# Nanobody variants against a bacterial polymer-forming cytoskeletal protein

The target was a polymer-forming cytoskeletal protein from bacteria.

Target sequence: MRKKSYKNLSIIDRELKIEGSIKSAGKLIIKGQVNGTIEGDVVIIAKDGRVNSSATKVSSMTIGGDFQGNLSASRELIVLSTGICSGKVACKDLIVENGGILNAEVSCKTPNSLSTEKELPPFDHSELKEVEK

Starting nanobody, numbered sequentially along the chain: EVQVVESGGGLVQPGGSLRLSCAASGFSGGKSTGYIAWYRQAPGNQHERVAIIFASGYENYPDSVKGRFTISRDNAKNTGYLQMNSLKSEDTAVYYCARLVEDSSSGEWQQYWGQGTQVTVSS

Here is the predicted structure of the unmutated complex.
């Protein structure tokens, strides 16, 4: 295992399967399987990563693999062309790359958001700060 | 080790233009870019994304810069660009490039950030 120049990086590798709760203060990359809850800051689900979560609360999530369950992303949610996000999603900012799949009830809470269609809200101020959550 | 370095910031008058560059280095074989994004942060504010371009070529911009900012990439040089036209005083901020990089051998996707480049729009 090698740590690159990124502060506070954690990796759940392809062969790892976690049942339980994860709390991460830094960047978390999920290449394996997680069944349970996640509380984190920056979370990336890699192409082969699979997450089944009754409660995931993060600042920023990028989905290149499969997420199912309930997700709250306070700054942004990005679904890549390989990504699948299903369930319930609350976020301030949502981008789905062409080819990404979003099969979820979505609540994007902004002052200017209209709720009848999935519409990207105006960008919120995001924080670039040291992780303390 | 992947490193990201921004350049091209500076002082410009309102209505002017700047082109920012986001060069990446330290790529070994098997790494590819999932996206390149530009964020900005003004004093006292949280950062906001102002442009993103995915490997597929799909682009997204917030309304505050749509029509004025254009993101592009040159994959052969591992470099992304942000063309900023019709600059306003409200665009004054430190601009950061973020890159999502996939290592195909490990399947790891990791986000890298540059150090930032200052853009000041002032008469």
């Amino acid at each position: 295992m090698r740590k690159k120049s990124y502060k506070n990086l954690s990796i759940i590798d392809r062969e790892l399967k976690i049942e339980g709760s994860i709390k991460s203060a830094g960047k978390l990359i999920i290449k394996g399987q997680v069944n349970g809850t996640i509380e984190g800051d920056v979370v990336i689900i890699a192409k082969d990563g699979r997450v089944n979560s009754s409660a995931t609360k993060v600042s920023s999530m990028t989905i290149g693999g499969d997420f199912q369950g309930n997700l709250s992303a306070s700054r942004e949610l990005i679904v890549l062309s390989t990504g699948i996000c299903s369930g319930k999603v609350a976020c301030k900012d949502l981008i789905v790359e062409n080819g990404g799949i979003l099969n979820a009830e979505v609540s994007c809470k902004t002052p200017n958001s209209l709720s009848t269609e999935k519409e990207l809200p105006p960008f919120d101020h995001s924080e670039l700060k040291e992780v303390e959550k | 080790e992947v490193q990201v370095v921004e350049s091209g910031g500076g002082l410009v008058q309102p209505g002017g233009s700047l082109r920012l560059s986001c060069a990446a280095s330290g790529f070994s074989g098997g790494k590819s870019t999932g996206y390149i994004a530009w964020y900005r942060q003004a004093p006292g504010n949280q950062h906001e994304r102002v442009a993103i371009i995915f490997a597929s070529g799909y682009e997204n911009y917030p309304d505050s810069v749509k029509g004025r900012f254009t993101i592009s990439r040159d994959n052969a040089k591992n470099t992304g660009y942000l063309q900023m036209n019709s600059l306003k005083s409200e665009d004054t901020a430190v601009y950061y490039c973020a890159r999502l990089v996939e290592d195909s051998s490990s399947g790891e996707w990791q986000q890298y950030w540059g150090q930032g480049t200052q853009v000041t729009v002032s008469s």

Every structure and every effect on binding described here came from computation, not from experiment.

## 1. Variant p.Trp109Ile/p.Gln110Ile

In the binder's CDR3, Trp109 lay against target Ile44, Ala46, Gly64 and Leu80, while Gln110 grazed target Leu9 and Ile29. With isoleucine at both positions, the predicted hold on the target was essentially unchanged, and the starting design remained the incumbent.

In a shifted pose, Ile109 met target Ala46, Lys47 and Leu80, and Ile110 found no lasting partner. The large indole at 109 therefore appeared dispensable.

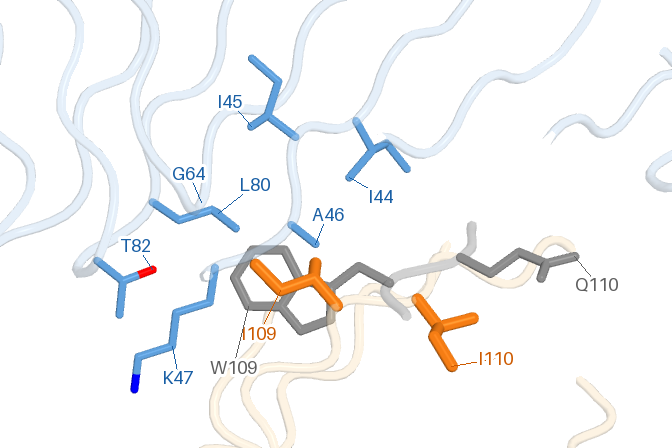
Substitutions p.Trp109Ile/p.Gln110Ile, with old side chains gray, new ones orange and target residues, including Ile44, Ala46, Lys47 and Leu80, blue. Each close-up shows one of several predicted models, with close polar atoms joined by dashes; the text goes by what most predictions agree on, which may be fewer bonds.

## 2. Variant p.Tyr58Ser

Tyr58 of the binder's CDR2 rested against target Glu97. Its replacement by serine brought a gain in predicted affinity, and this variant became the incumbent.

Ser58 only brushed target Asn98, but the binder shifted, and its Ser106 acquired a backbone hydrogen bond with target Arg14. Removing the ring may have allowed a better overall seating.

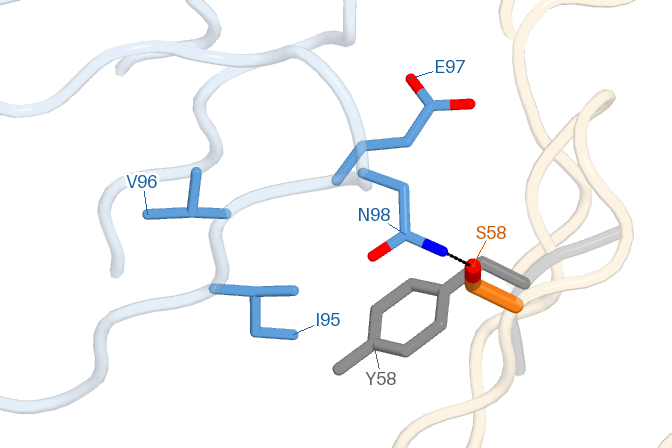
Substitution p.Tyr58Ser beside target Ile95, Glu97 and Asn98.

## 3. Variant p.Glu108Asn/p.Trp109Pro

In CDR3, Glu108 skimmed target Ile11 and Lys31, and Trp109 covered target Ile44, Ala46, Lys47 and Leu80. With asparagine and proline adopted, the target was predicted to be held more tightly, and both were carried forward.

Asn108 hydrogen-bonded to target Lys31, and Pro109 nestled against target Ile29, Ile44 and Ala46. As the pose moved, binder Tyr35 gained contact with target Ile78, and the bond to target Arg14 was lost. Proline may have stiffened the loop over this nonpolar patch, although neither substitution was tested alone.

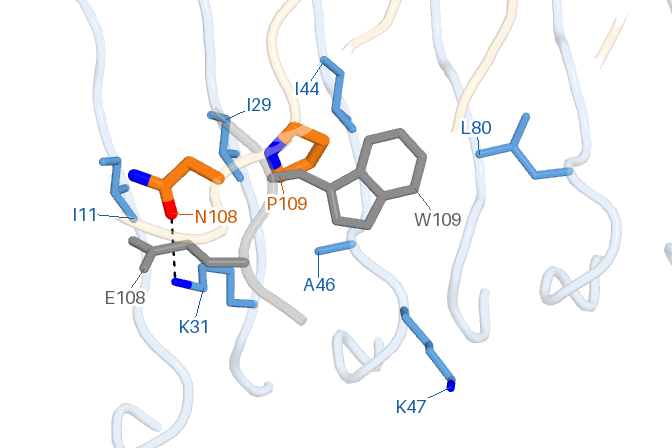
Substitutions p.Glu108Asn/p.Trp109Pro near target Ile29, Lys31, Ile44 and Ala46.

## 4. Variant p.Phe54Lys

Phe54 of CDR2 sat among target Ile78, Leu80, Ile95 and Glu97. Introducing lysine produced a steep decline in predicted binding, and the incumbent stood.

The variant could not be placed reliably on the target. A charged, flexible chain was probably a poor substitute for a ring among aliphatic residues, even with a glutamate nearby.

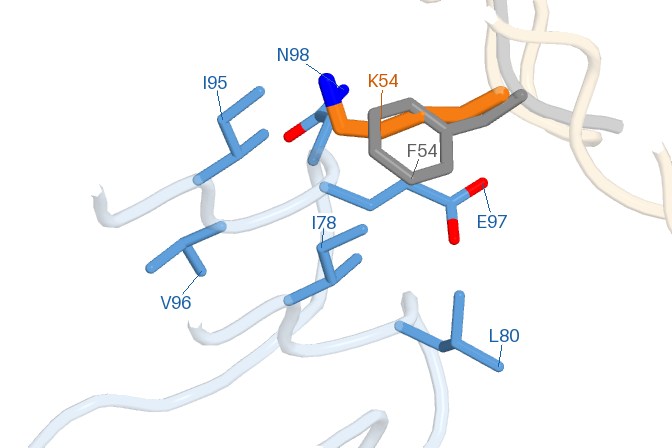
Substitution p.Phe54Lys laid onto the incumbent's pose, with target Ile78, Leu80, Ile95 and Glu97.

## 5. Variant p.Ile52Met/p.Phe54Lys

The same replacement of binder Phe54 was paired with methionine at CDR2 Ile52, which lightly touched target Ile78 and Ile95. With both, the modelled hold loosened greatly, and neither was kept.

Again no dependable binding arrangement emerged. Lysine alone had sufficed for a large loss, and methionine evidently offered no rescue.

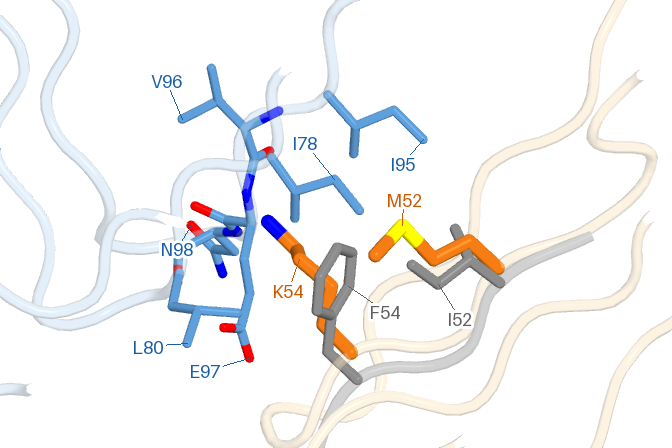
Substitutions p.Ile52Met/p.Phe54Lys superposed on the incumbent's pose, near target Ile78, Leu80 and Ile95.

## 6. Variant p.Leu100Asn

Leu100 of CDR3 leaned on target Leu80. The asparagine variant showed a large loss of predicted affinity and was set aside.

In the altered pose, Asn100 merely grazed target Thr62. Since leucine and asparagine are broadly similar in size, the cost probably lay in exchanging a nonpolar surface for an amide.

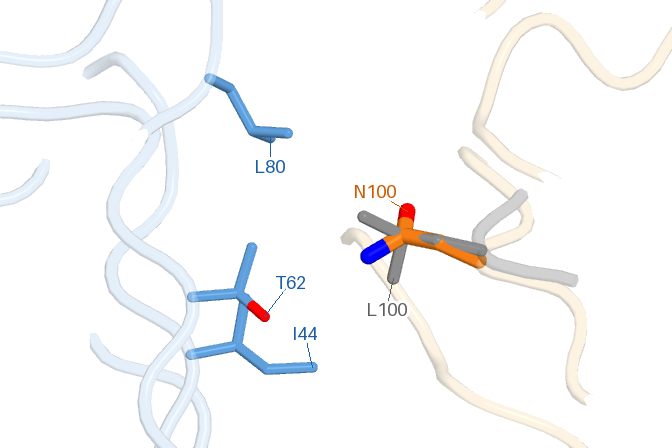
Substitution p.Leu100Asn with target Ile44, Thr62 and Leu80.

## 7. Variant p.Tyr35Arg

Tyr35 of CDR1 lay against target Ile78. Were arginine adopted, the target would be held far more weakly, according to the prediction, so tyrosine stayed.

No trustworthy pose was obtained. A charged group may have been ill suited to the isoleucine surface, or the ring may have supported the binder's own loops.

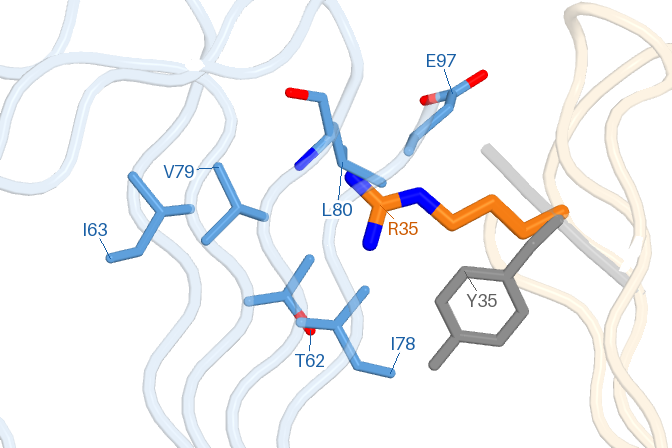
Substitution p.Tyr35Arg laid onto the incumbent's pose, near target Thr62, Ile78, Leu80 and Glu97.

## 8. Variant p.Gln110Tyr

Gln110 of CDR3 made only glancing contact with target Leu9 and Ile29. Introducing tyrosine gave an improvement in predicted binding and a new incumbent.

The pose adjusted, and Tyr110 settled against both of these strand residues. Its ring plausibly combined reach with a broad nonpolar face, whereas the shorter isoleucine of variant 1 had made no steady contact.

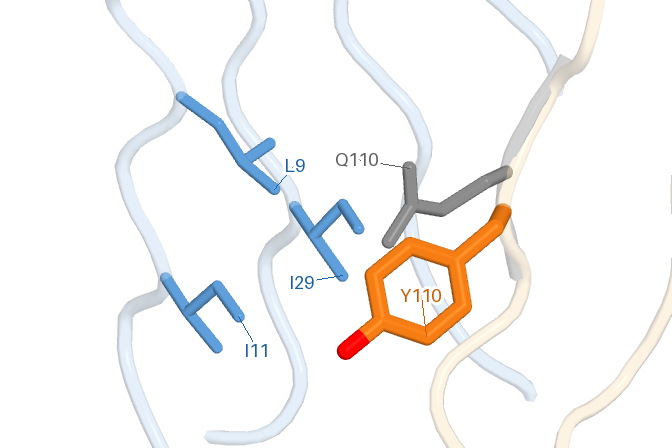
Substitution p.Gln110Tyr beside target Leu9, Ile11 and Ile29.

## 9. Variant p.Tyr35Phe/p.Phe54Arg

Binder Tyr35 and Phe54 both touched target Ile78, and Phe54 also met target Leu80, Ile95 and Glu97. With phenylalanine at 35 and arginine at 54, the computed hold loosened sharply, and the incumbent was retained.

The complex could not be modelled with confidence. The earlier lysine result made a positive charge at 54 the likelier cause, but a cost from removing the tyrosine hydroxyl could not be excluded.

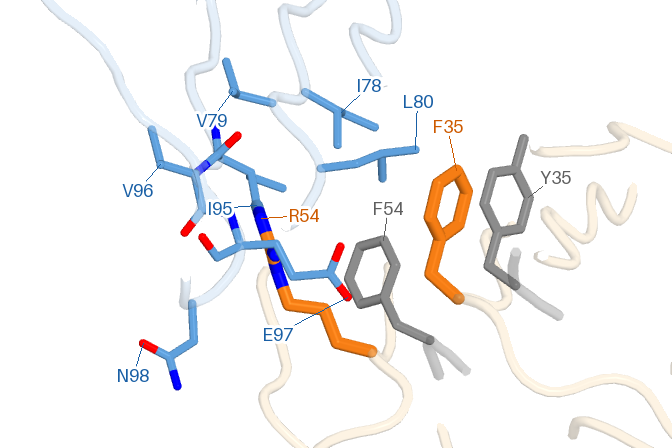
Substitutions p.Tyr35Phe/p.Phe54Arg with target Ile78, Leu80, Ile95 and Glu97.

## 10. Variant p.Asn60Glu

Asn60 of CDR2 rested on target Ile95. The change to glutamate led to a loss of predicted affinity and was not kept.

Glu60 still met Ile95 in a shifted pose, so the contacts did not explain the result. Repulsion from acidic target residues such as Asp93 was one possibility.

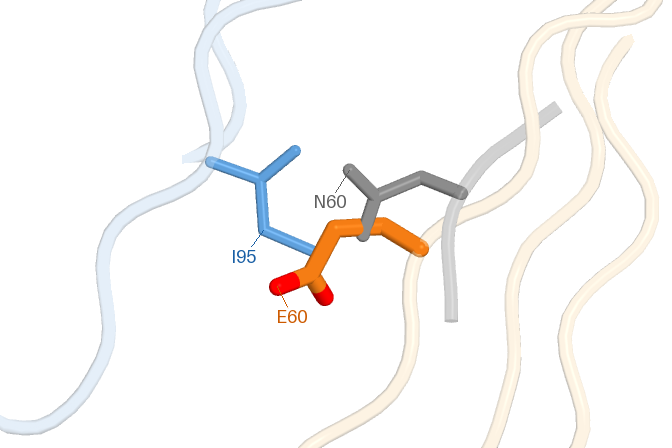
Substitution p.Asn60Glu beside target Ile95.

## 11. Variant p.Ser56His

Ser56 of CDR2 fitted against target Glu97 and hydrogen-bonded to it. With histidine in its place, the target was expected to be held more weakly, so serine remained.

His56 lost the bond and scarcely reached Glu97. The pose moved and brought binder Tyr35 against target Leu80, but this apparently did not compensate for a small, well-placed hydroxyl.

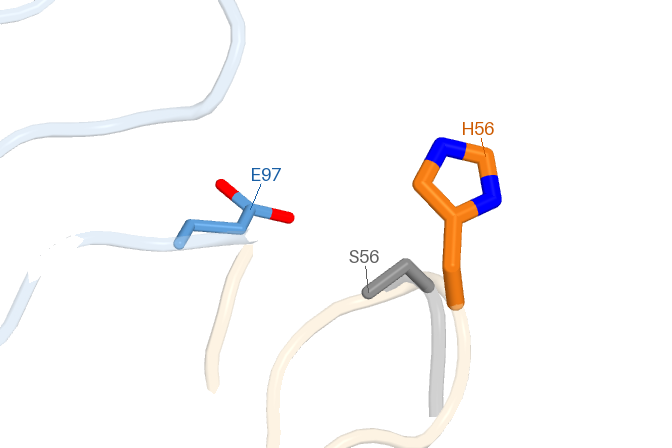
Substitution p.Ser56His beside target Glu97.

## 12. Variant p.Tyr35Gln/p.Gln111Met

Binder Tyr35 contacted target Ile78, while Gln111 of CDR3 brushed target Lys27, Val42 and Ile44. Introducing glutamine and methionine, respectively, caused a severe decline in predicted binding, and both were discarded.

No reliable pose resulted. Loss of the ring at 35 was a plausible cause, in keeping with variant 7, although the two effects could not be separated.

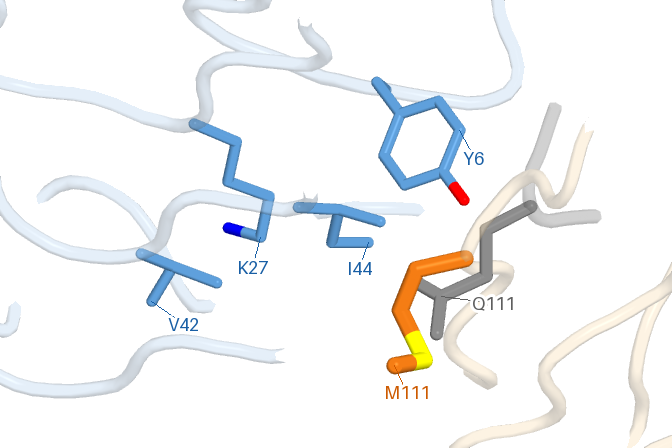
Substitution p.Gln111Met near target Tyr6, Lys27, Val42 and Ile44.

## 13. Variant p.Tyr35Met/p.Ser56Tyr

This pair replaced binder Tyr35, against target Ile78, and binder Ser56, bonded to target Glu97. With methionine and tyrosine there, the predicted hold became much looser, and the incumbent stood.

Met35 preserved the Ile78 contact in a changed pose, but Tyr56 only grazed Glu97. The missing hydrogen bond probably contributed, as with histidine, and methionine may not have replaced everything the ring at 35 supplied.

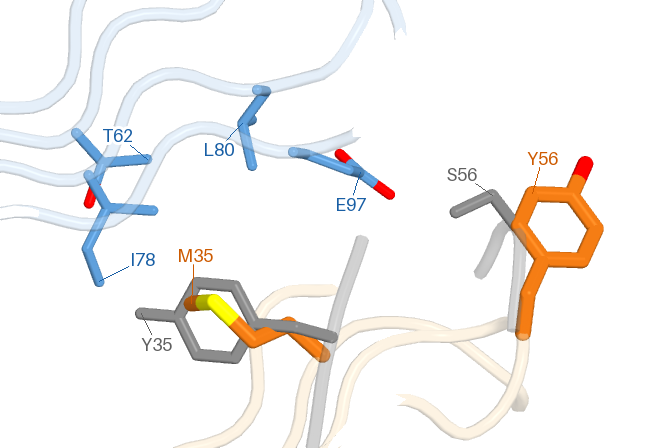
Substitutions p.Tyr35Met/p.Ser56Tyr with target Thr62, Ile78, Leu80 and Glu97.

## 14. Variant p.Gly34Leu/p.Asn108Ile

Gly34 of CDR1 had no stable partner, and Asn108 of CDR3 lay against target Lys31, hydrogen-bonded to it. The leucine and isoleucine variant yielded a gain in predicted affinity and became the incumbent.

Ile108 engaged target Ile11 and Ile29, while Leu34 just reached target Leu80. As the binder shifted, its Tyr110 gained target Ile11 and its Tyr35 ceased to rest on target Ile78. A larger hydrophobic cluster may have outweighed the lost contacts, though the credit belonged to the pair.

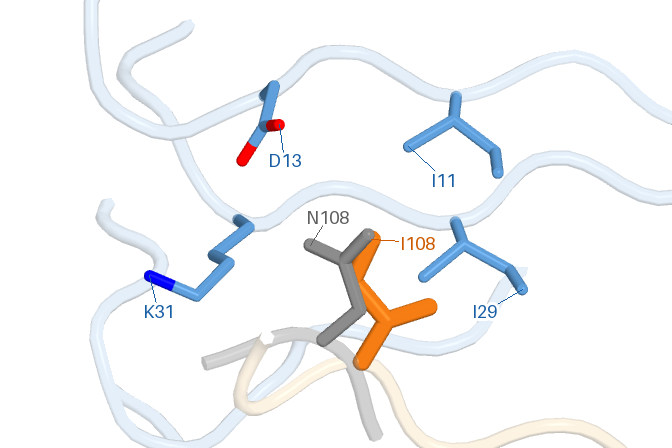
Substitution p.Asn108Ile near target Ile11, Asp13, Ile29 and Lys31.

## 15. Variant p.Leu100Gly/p.Pro109Gly

Binder Leu100 now only skimmed target Ile44, Thr62 and Leu80, while binder Pro109 sat on target Ile29, Ile44 and Ala46. Were both made glycine, the target would be held far more weakly in the model, so neither substitution was adopted.

The variant had no well-defined placement. Two glycines presumably removed nonpolar surface and left CDR3 too flexible.

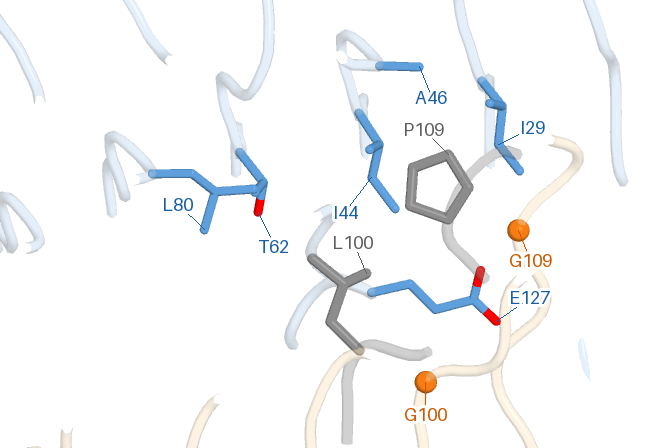
Substitutions p.Leu100Gly/p.Pro109Gly with target Ile29, Ile44, Ala46, Thr62 and Leu80.

## The best design and the target's preferences

Variant 14 ranked highest, with a confidently modelled interface and predicted binding far better than that of the start. It carried p.Gly34Leu/p.Tyr58Ser/p.Glu108Ile/p.Trp109Pro/p.Gln110Tyr.

Final sequence: EVQVVESGGGLVQPGGSLRLSCAASGFSGGKSTLYIAWYRQAPGNQHERVAIIFASGSENYPDSVKGRFTISRDNAKNTGYLQMNSLKSEDTAVYYCARLVEDSSSGIPYQYWGQGTQVTVSS

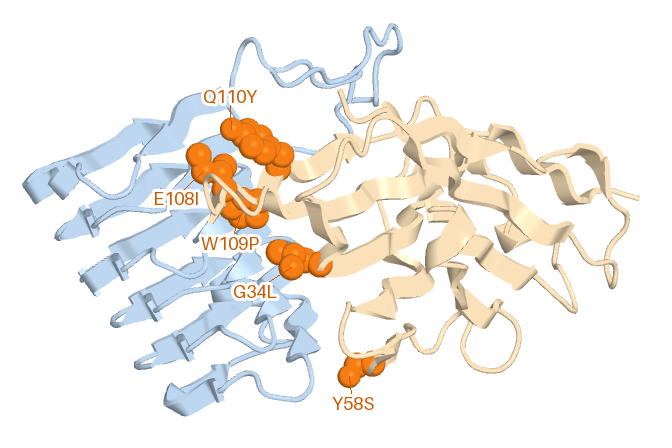
The final complex, with the target pale blue, the binder pale orange and side chains that differ from the start as orange spheres.

The predictions favored nonpolar cover for the target's strands. In the binder, this meant aliphatic Ile108, compact Pro109 and aromatic Tyr110 over target Leu9, Ile11, Ile29 and Ile44, and aromatic Phe54 against target Ile78, Ile95 and the loop residue Leu80. They also favored keeping binder Tyr35 and Leu100, despite their limited final contacts.

Polar partners completed the modelled site. Binder Ser56 hydrogen-bonded to target Glu97, while small Ser58 and neutral Asn60 were preferred nearby in CDR2. Binder Tyr39 hydrogen-bonded to target Glu76, binder Arg49 formed salt bridges with target Glu76 and Asp93, and binder Glu102 paired with target Lys47, although these three positions were never varied.

The predictions argued against positive charge at binder position 54 or 35, negative charge at 60, bulk at 56, an amide at 100, and paired glycines at 100 and 109.